The target is large ribosomal subunit protein uL30 from a Nitrososphaeria archaeon.

Target sequence: MSEEPRCLLVVRLRGPSGTSEEIEYSLRLIRLKRSNWATLVRNEPSQLGLLRKVAPYVTWGEPDPKVLAAVLEKRAETWNGVPKEKAYEELGCRDALELATKVCSGEIDLKALWFRFKPYFRLHPPKGGLKRSIKRFYGDKGEAGYRGPAINDLVIRMV

Starting nanobody, numbered sequentially along the chain: QVQLQESGGGLVQAGGSLRLSCAASGTINSINTMGWYRQAPGKERELVASITGVGYANYADSVKGRFTISRDNAKNTVYLQMNSLKPEDTAVYYCAVRVVISPAYYEPKRYWGQGTQVTVSS

Every structure and binding outcome here is a prediction from a modeled interface, not a measurement.

## Mutant 1: G53S and Y56V

In the binder's CDR2, G53 only grazes target P149, and Y56 makes similarly faint contact with target T101. The predicted binding outlook for G53S with Y56V is positive, and this mutant becomes the current lead.

S53 rests against P149 and hydrogen-bonds to target E62, while V56 settles on target P65. Elsewhere, binder Y106 gains a backbone hydrogen bond to target R52. CDR2 seems to fit more closely, though either change could be responsible.

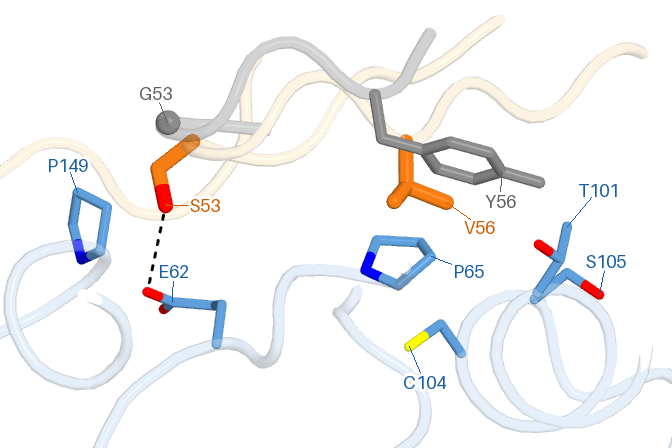
G53S and Y56V near target E62, P65, T101 and P149, with old side chains in gray, new ones in orange and target residues in blue. Each close-up shows one of several predicted models, with close polar atoms joined by dashes; the description keeps to bonds found in a majority of the models.

## Mutant 2: V56L and R98K

Binder V56 touches target P65, and R98 in CDR3 forms salt bridges with target E3 and E4. On this prediction, V56L with R98K would leave binding about the same, so neither is kept.

The longer leucine also reaches target C104, while lysine holds E4 but lets go of E3. A gain and a loss may cancel, or both may matter little.

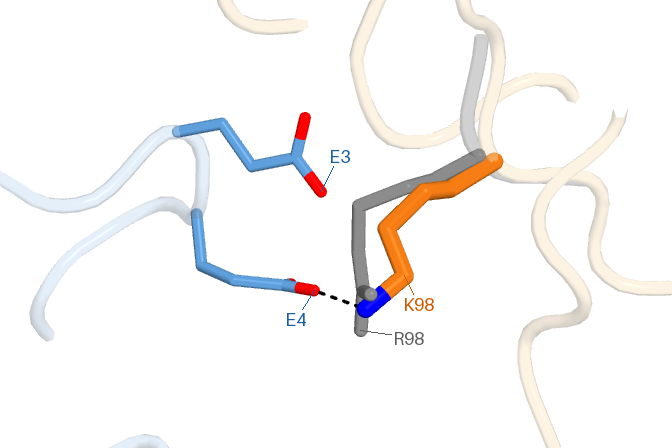
R98K beside target E3 and E4.

## Mutant 3: V54N

V54 in CDR2 lies against target E62, D64 and P149. Modeling suggests V54N may make the nanobody a far weaker binder than the current lead, and it is dropped.

The mutant has no reliable docked position, so its contacts can't be read. Asparagine branches farther from the backbone than valine and may fit this spot poorly.

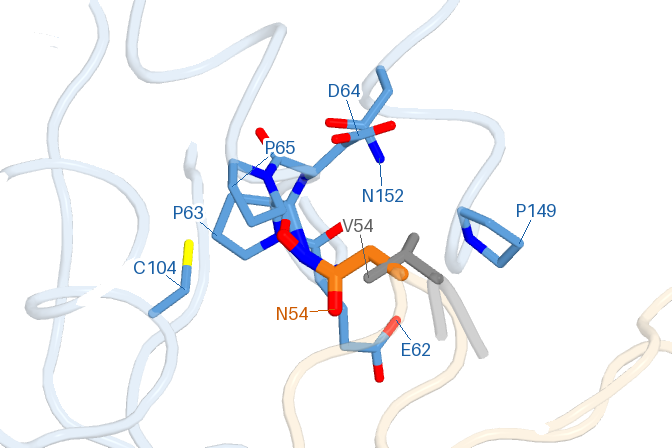
V54N among target E62, P63, D64 and P149.

## Mutant 4: A96K and Y105L

In CDR3, A96 just brushes target E3, and Y105 has no consistent partner. Predicted binding by the mutant carrying A96K and Y105L trails that of the current lead, which stays.

The model cannot place this binder with confidence. A long lysine may be hard to accommodate at the base of the loop, even near a glutamate, but losing the tyrosine could also be the cause.

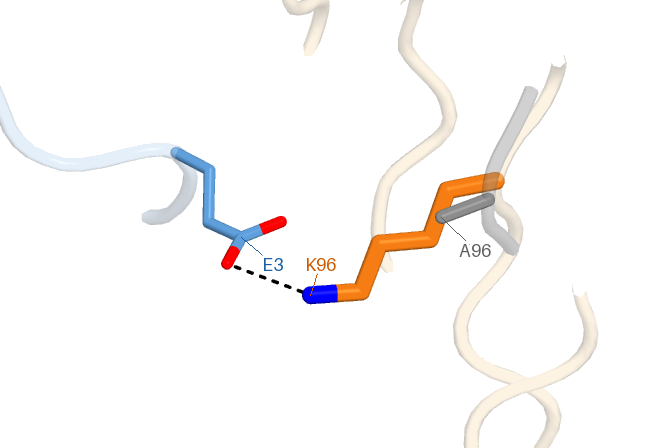
A96K near target E3.

## Mutant 5: V54R

This change puts a positive charge where binder V54 meets target P149 and the acidic E62 and D64. The computed binding outlook for V54R is strongly negative, so valine remains.

No trustworthy arrangement of the complex emerges. Arginine is plausibly too long for the space, and nearby opposite charges are little help to a side chain that doesn't fit.

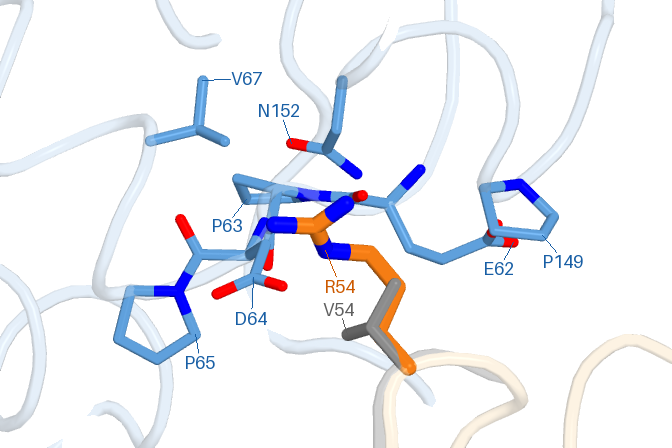
V54R laid onto the earlier design's pose, near target E62, D64 and P149.

## Mutant 6: Y106R and R110Y

In CDR3, Y106 nestles among target L8, L48, W60 and Y146, and R110 forms a salt bridge with target E3. On this prediction, Y106R with R110Y would make binding much weaker, and the pair is discarded.

The binder's placement becomes uncertain. One change puts a charge into a hydrophobic cluster and the other removes a charge pair, so either could do the damage.

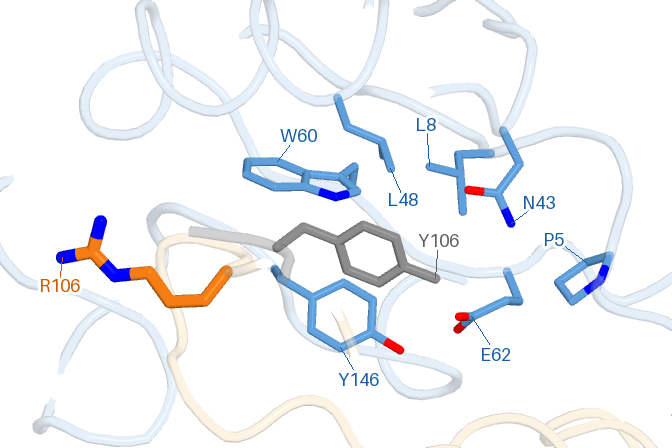
Y106R with target L8, L48, W60 and Y146.

## Mutant 7: N32V

N32 in CDR1 touches target P5 and hydrogen-bonds to target E62. By the model's estimate, N32V may make the nanobody bind more tightly, and it joins the current lead.

Valine gives up the hydrogen bond, keeps P5 and adds contact with target Y146. A nonpolar side chain between proline and tyrosine rings appears to be worth more here than the polar link.

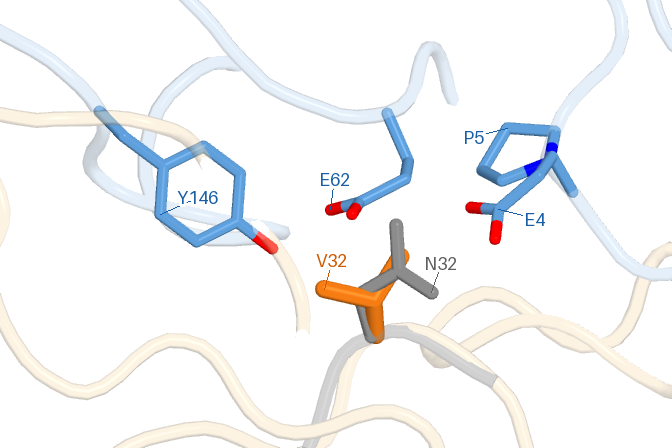
N32V alongside target P5, E62 and Y146.

## Mutant 8: T33E

Next door in CDR1, T33 sits against target E4 and P5. Computed binding by the T33E mutant falls far behind that of the current lead, so threonine stays.

There is no dependable structure to inspect. A reasonable guess is that glutamate is too long, or is repelled by the target's E3 and E4.

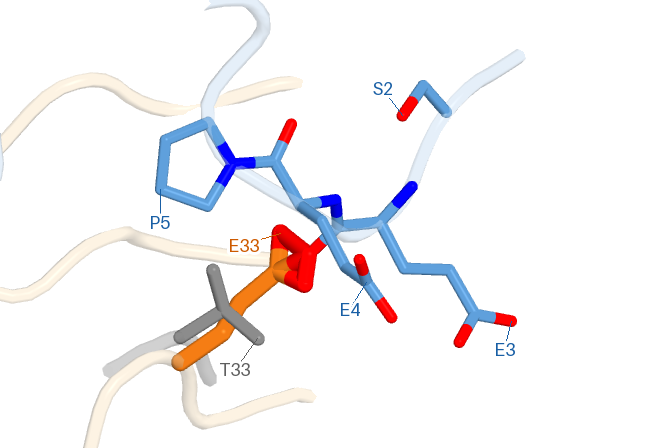
T33E next to target S2, E3, E4 and P5.

## Mutant 9: A104W

A104 in CDR3 leans on target F137. The predicted binding outlook for A104W is neutral, and the current lead keeps alanine.

Tryptophan meets the same phenylalanine and finds no new partner. The position seems to have room for bulk without rewarding it.

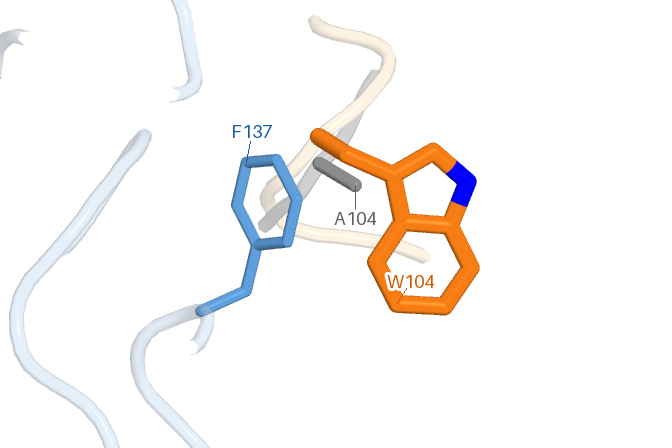
A104W beside target F137.

## Mutant 10: A104V and Y105E

In the current lead, A104 contacts target F137, and its neighbor Y105 now lies against target R52. On this prediction, A104V with Y105E would weaken binding, so both are left behind.

Valine retains F137, and glutamate adds a salt bridge to R52, so the contacts don't explain the decline. Perhaps the bridge fails to repay the cost of pulling water off the charges, though the valine cannot be ruled out.

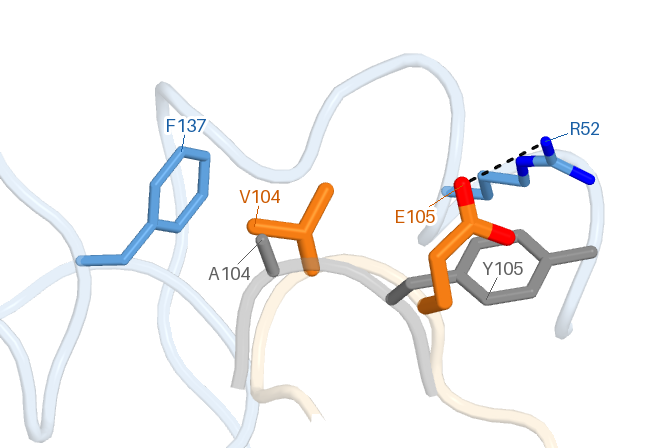
A104V and Y105E with target R52 and F137.

## Mutant 11: N58D

N58 in CDR2 touches M1, the target's first residue. N58D is predicted to make the nanobody a stronger binder, and it is carried into the current lead.

Aspartate still touches M1, while binder S50 loses its packing against target E3. Those contacts offer no clear explanation, but the negative charge may suit the nearby target R6.

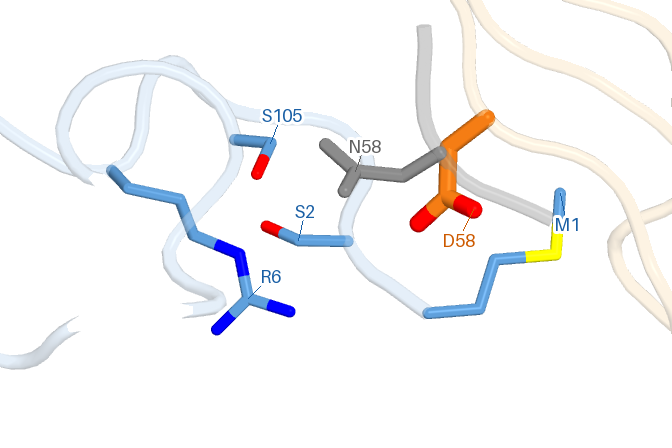
N58D near target M1, S2 and R6.

## Mutant 12: P103R

P103 in CDR3 rests on target Y138 and shares a backbone-to-backbone hydrogen bond with target Y146. Modeled binding by the P103R mutant falls short of the current lead's, and proline is retained.

Arginine preserves both interactions, reaches target F137 and adds hydrogen bonds to the backbones of Y138 and Y146. The cost may lie outside these contacts: proline restricts the backbone and could help hold the loop in shape.

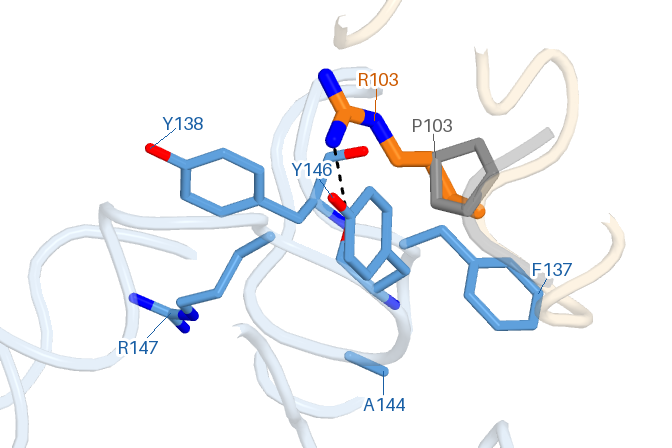
P103R among target F137, Y138 and Y146.

## Mutant 13: V32H

V32 in CDR1 sits against target P5 and Y146. The modeled binding outlook for V32H is sharply negative, so the current lead stands.

Histidine hydrogen-bonds to target E62 but loses Y146. Binder T33 also slips off target E4, and binder T52 off P5, suggesting that the ring displaces its neighbors. Like asparagine before it, histidine bonds to E62 yet fares worse than valine.

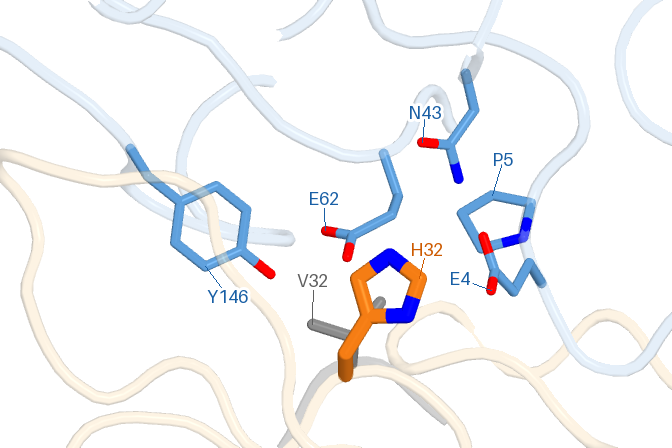
V32H with target E4, P5, E62 and Y146.

## Mutant 14: R110V

R110, near the end of CDR3, pairs its charge with target E3. On this prediction, R110V would make binding far weaker, and arginine stays.

The short, neutral valine makes no lasting contact with the target. Because position 110 changes alone this time, the result points to the salt bridge as an important anchor.

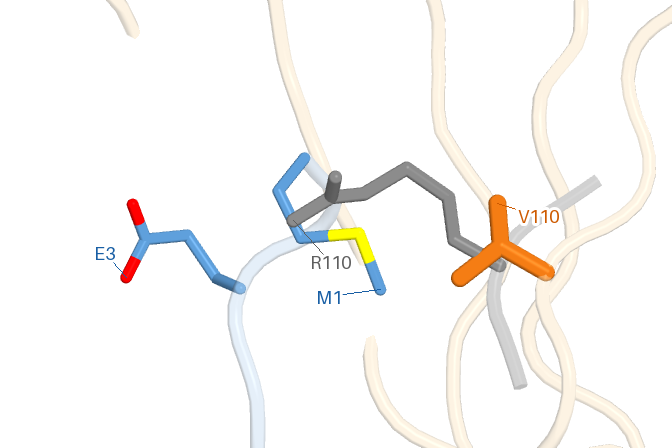
R110V near target M1 and E3.

## Mutant 15: E107S and P108N

In CDR3, E107 forms a salt bridge with target R52, while P108 skims target E4. Together, E107S and P108N are expected to make the nanobody bind less tightly than the current lead, and neither is adopted.

Serine has no regular partner, and asparagine remains at the fringe of E4. The lost bridge could account for the result, as could a looser loop without proline.

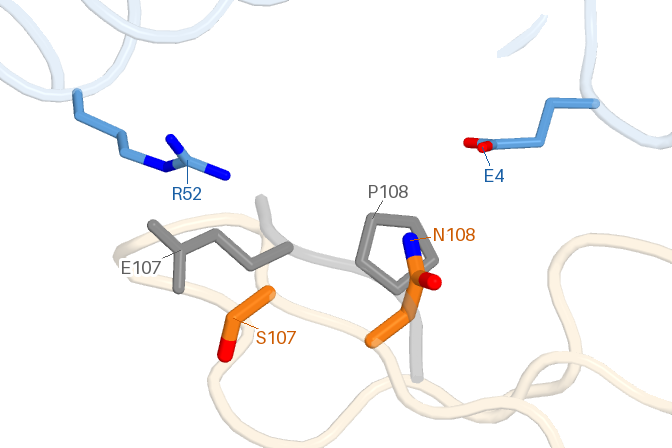
E107S and P108N beside target E4 and R52.

## Mutant 16: V54N

V54N now goes into a binder carrying V32 and D58, where V54 still contacts target E62, D64 and P149. Predicted binding by this mutant lags far behind that of the current lead, and it is set aside.

This time the contacts are readable. Asparagine keeps E62 and hydrogen-bonds to the backbone of target P63, but leaves D64 and P149. Binder V56 loses target P65, T33 loses target E4, and R98 loses its bridge to target E3. Although binder S30 gains a hydrogen bond to target Y146, accommodating asparagine seems to unsettle the wider interface.

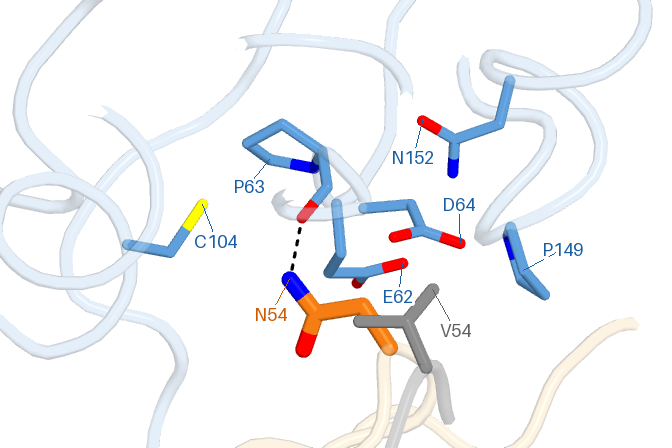
V54N near target E62, P63, D64 and P149.

## Mutant 17: V54T

The same CDR2 valine, against target E62, D64 and P149, now becomes threonine. On this prediction, V54T would strengthen binding, and the mutant takes over as the current lead.

Threonine keeps valine's partners and adds a hydrogen bond to the backbone of target P63. It has nearly valine's shape, with a hydroxyl replacing a methyl, which probably lets it make the bond asparagine made without sacrificing the packing.

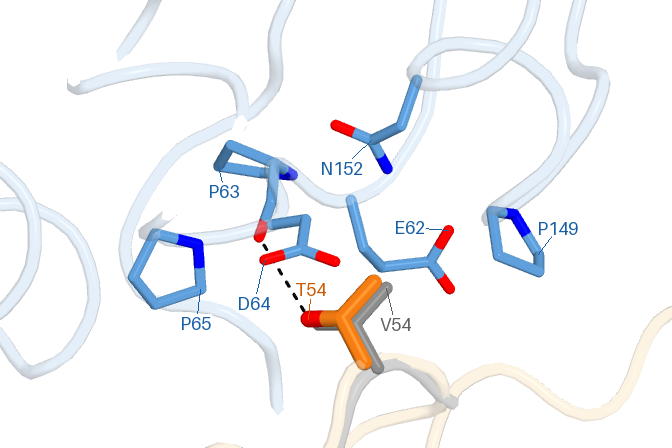
V54T among target E62, P63, D64 and P149.

## Mutant 18: Y106I

Binder Y106 contacts target L8, L48, W60 and Y146, with a backbone hydrogen bond to target R52. The model suggests Y106I may leave the nanobody a much weaker binder, so tyrosine is kept.

Isoleucine holds only L48 and W60, and the hydrogen bond disappears. Being hydrophobic is apparently not enough, as this site seems to need the reach and flat face of a ring.

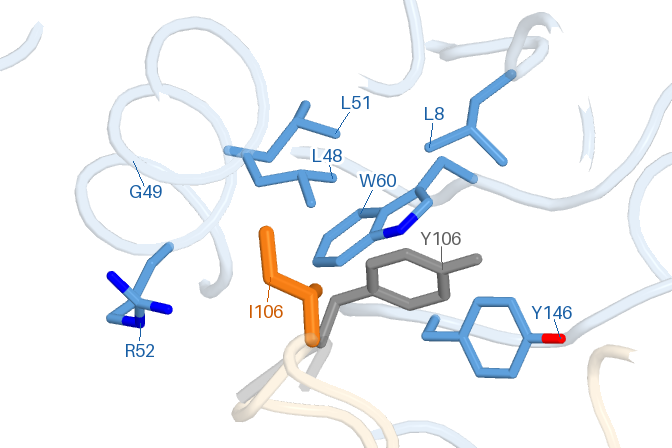
Y106I with target L8, L48, R52, W60 and Y146.

## The final design

Mutant 17 is the best overall. It carries N32V, G53S, V54T, Y56V and N58D, has a confidently modeled interface, and is predicted to bind far better than the starting nanobody.

Final sequence: QVQLQESGGGLVQAGGSLRLSCAASGTINSIVTMGWYRQAPGKERELVASITSTGVADYADSVKGRFTISRDNAKNTVYLQMNSLKPEDTAVYYCAVRVVISPAYYEPKRYWGQGTQVTVSS

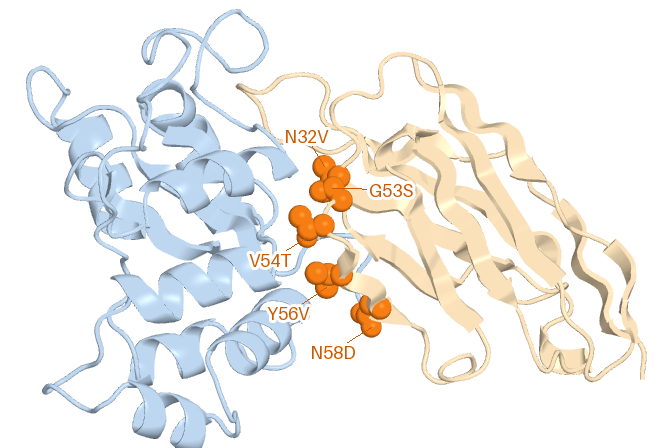
The final complex, with the target in pale blue, the binder in pale orange and side chains that differ from the start as orange spheres.

## What this target wants

The predictions favor a binder that grips the target's acidic N-terminus and covers its hydrophobic patch. In the final model, binder R110 bridges to target E3, and R98 to both E3 and E4, supported by T33 and framework residues Y37 and L47. Binder D58 pairs with target R6 and hydrogen-bonds to the backbone of target S2. The patch formed by target L8, L48, W60 and Y146 favors the aromatic Y106, with proline preferred to arginine nearby at binder position 103.

In CDR1 and CDR2, the predictions favor compact side chains: valine at 32, threonine ahead of valine at 54, and S53 with V56, which were introduced only as a pair. Position 104 in CDR3 tolerates extra bulk for no clear gain.

The substitutions to avoid, on these predictions, are histidine at 32, glutamate at 33, asparagine or arginine at 54, and those that give up the ring at 106 or the charge at 110. A new hydrogen bond or salt bridge is no guarantee of progress, and looks most useful when the existing packing and loop shape survive.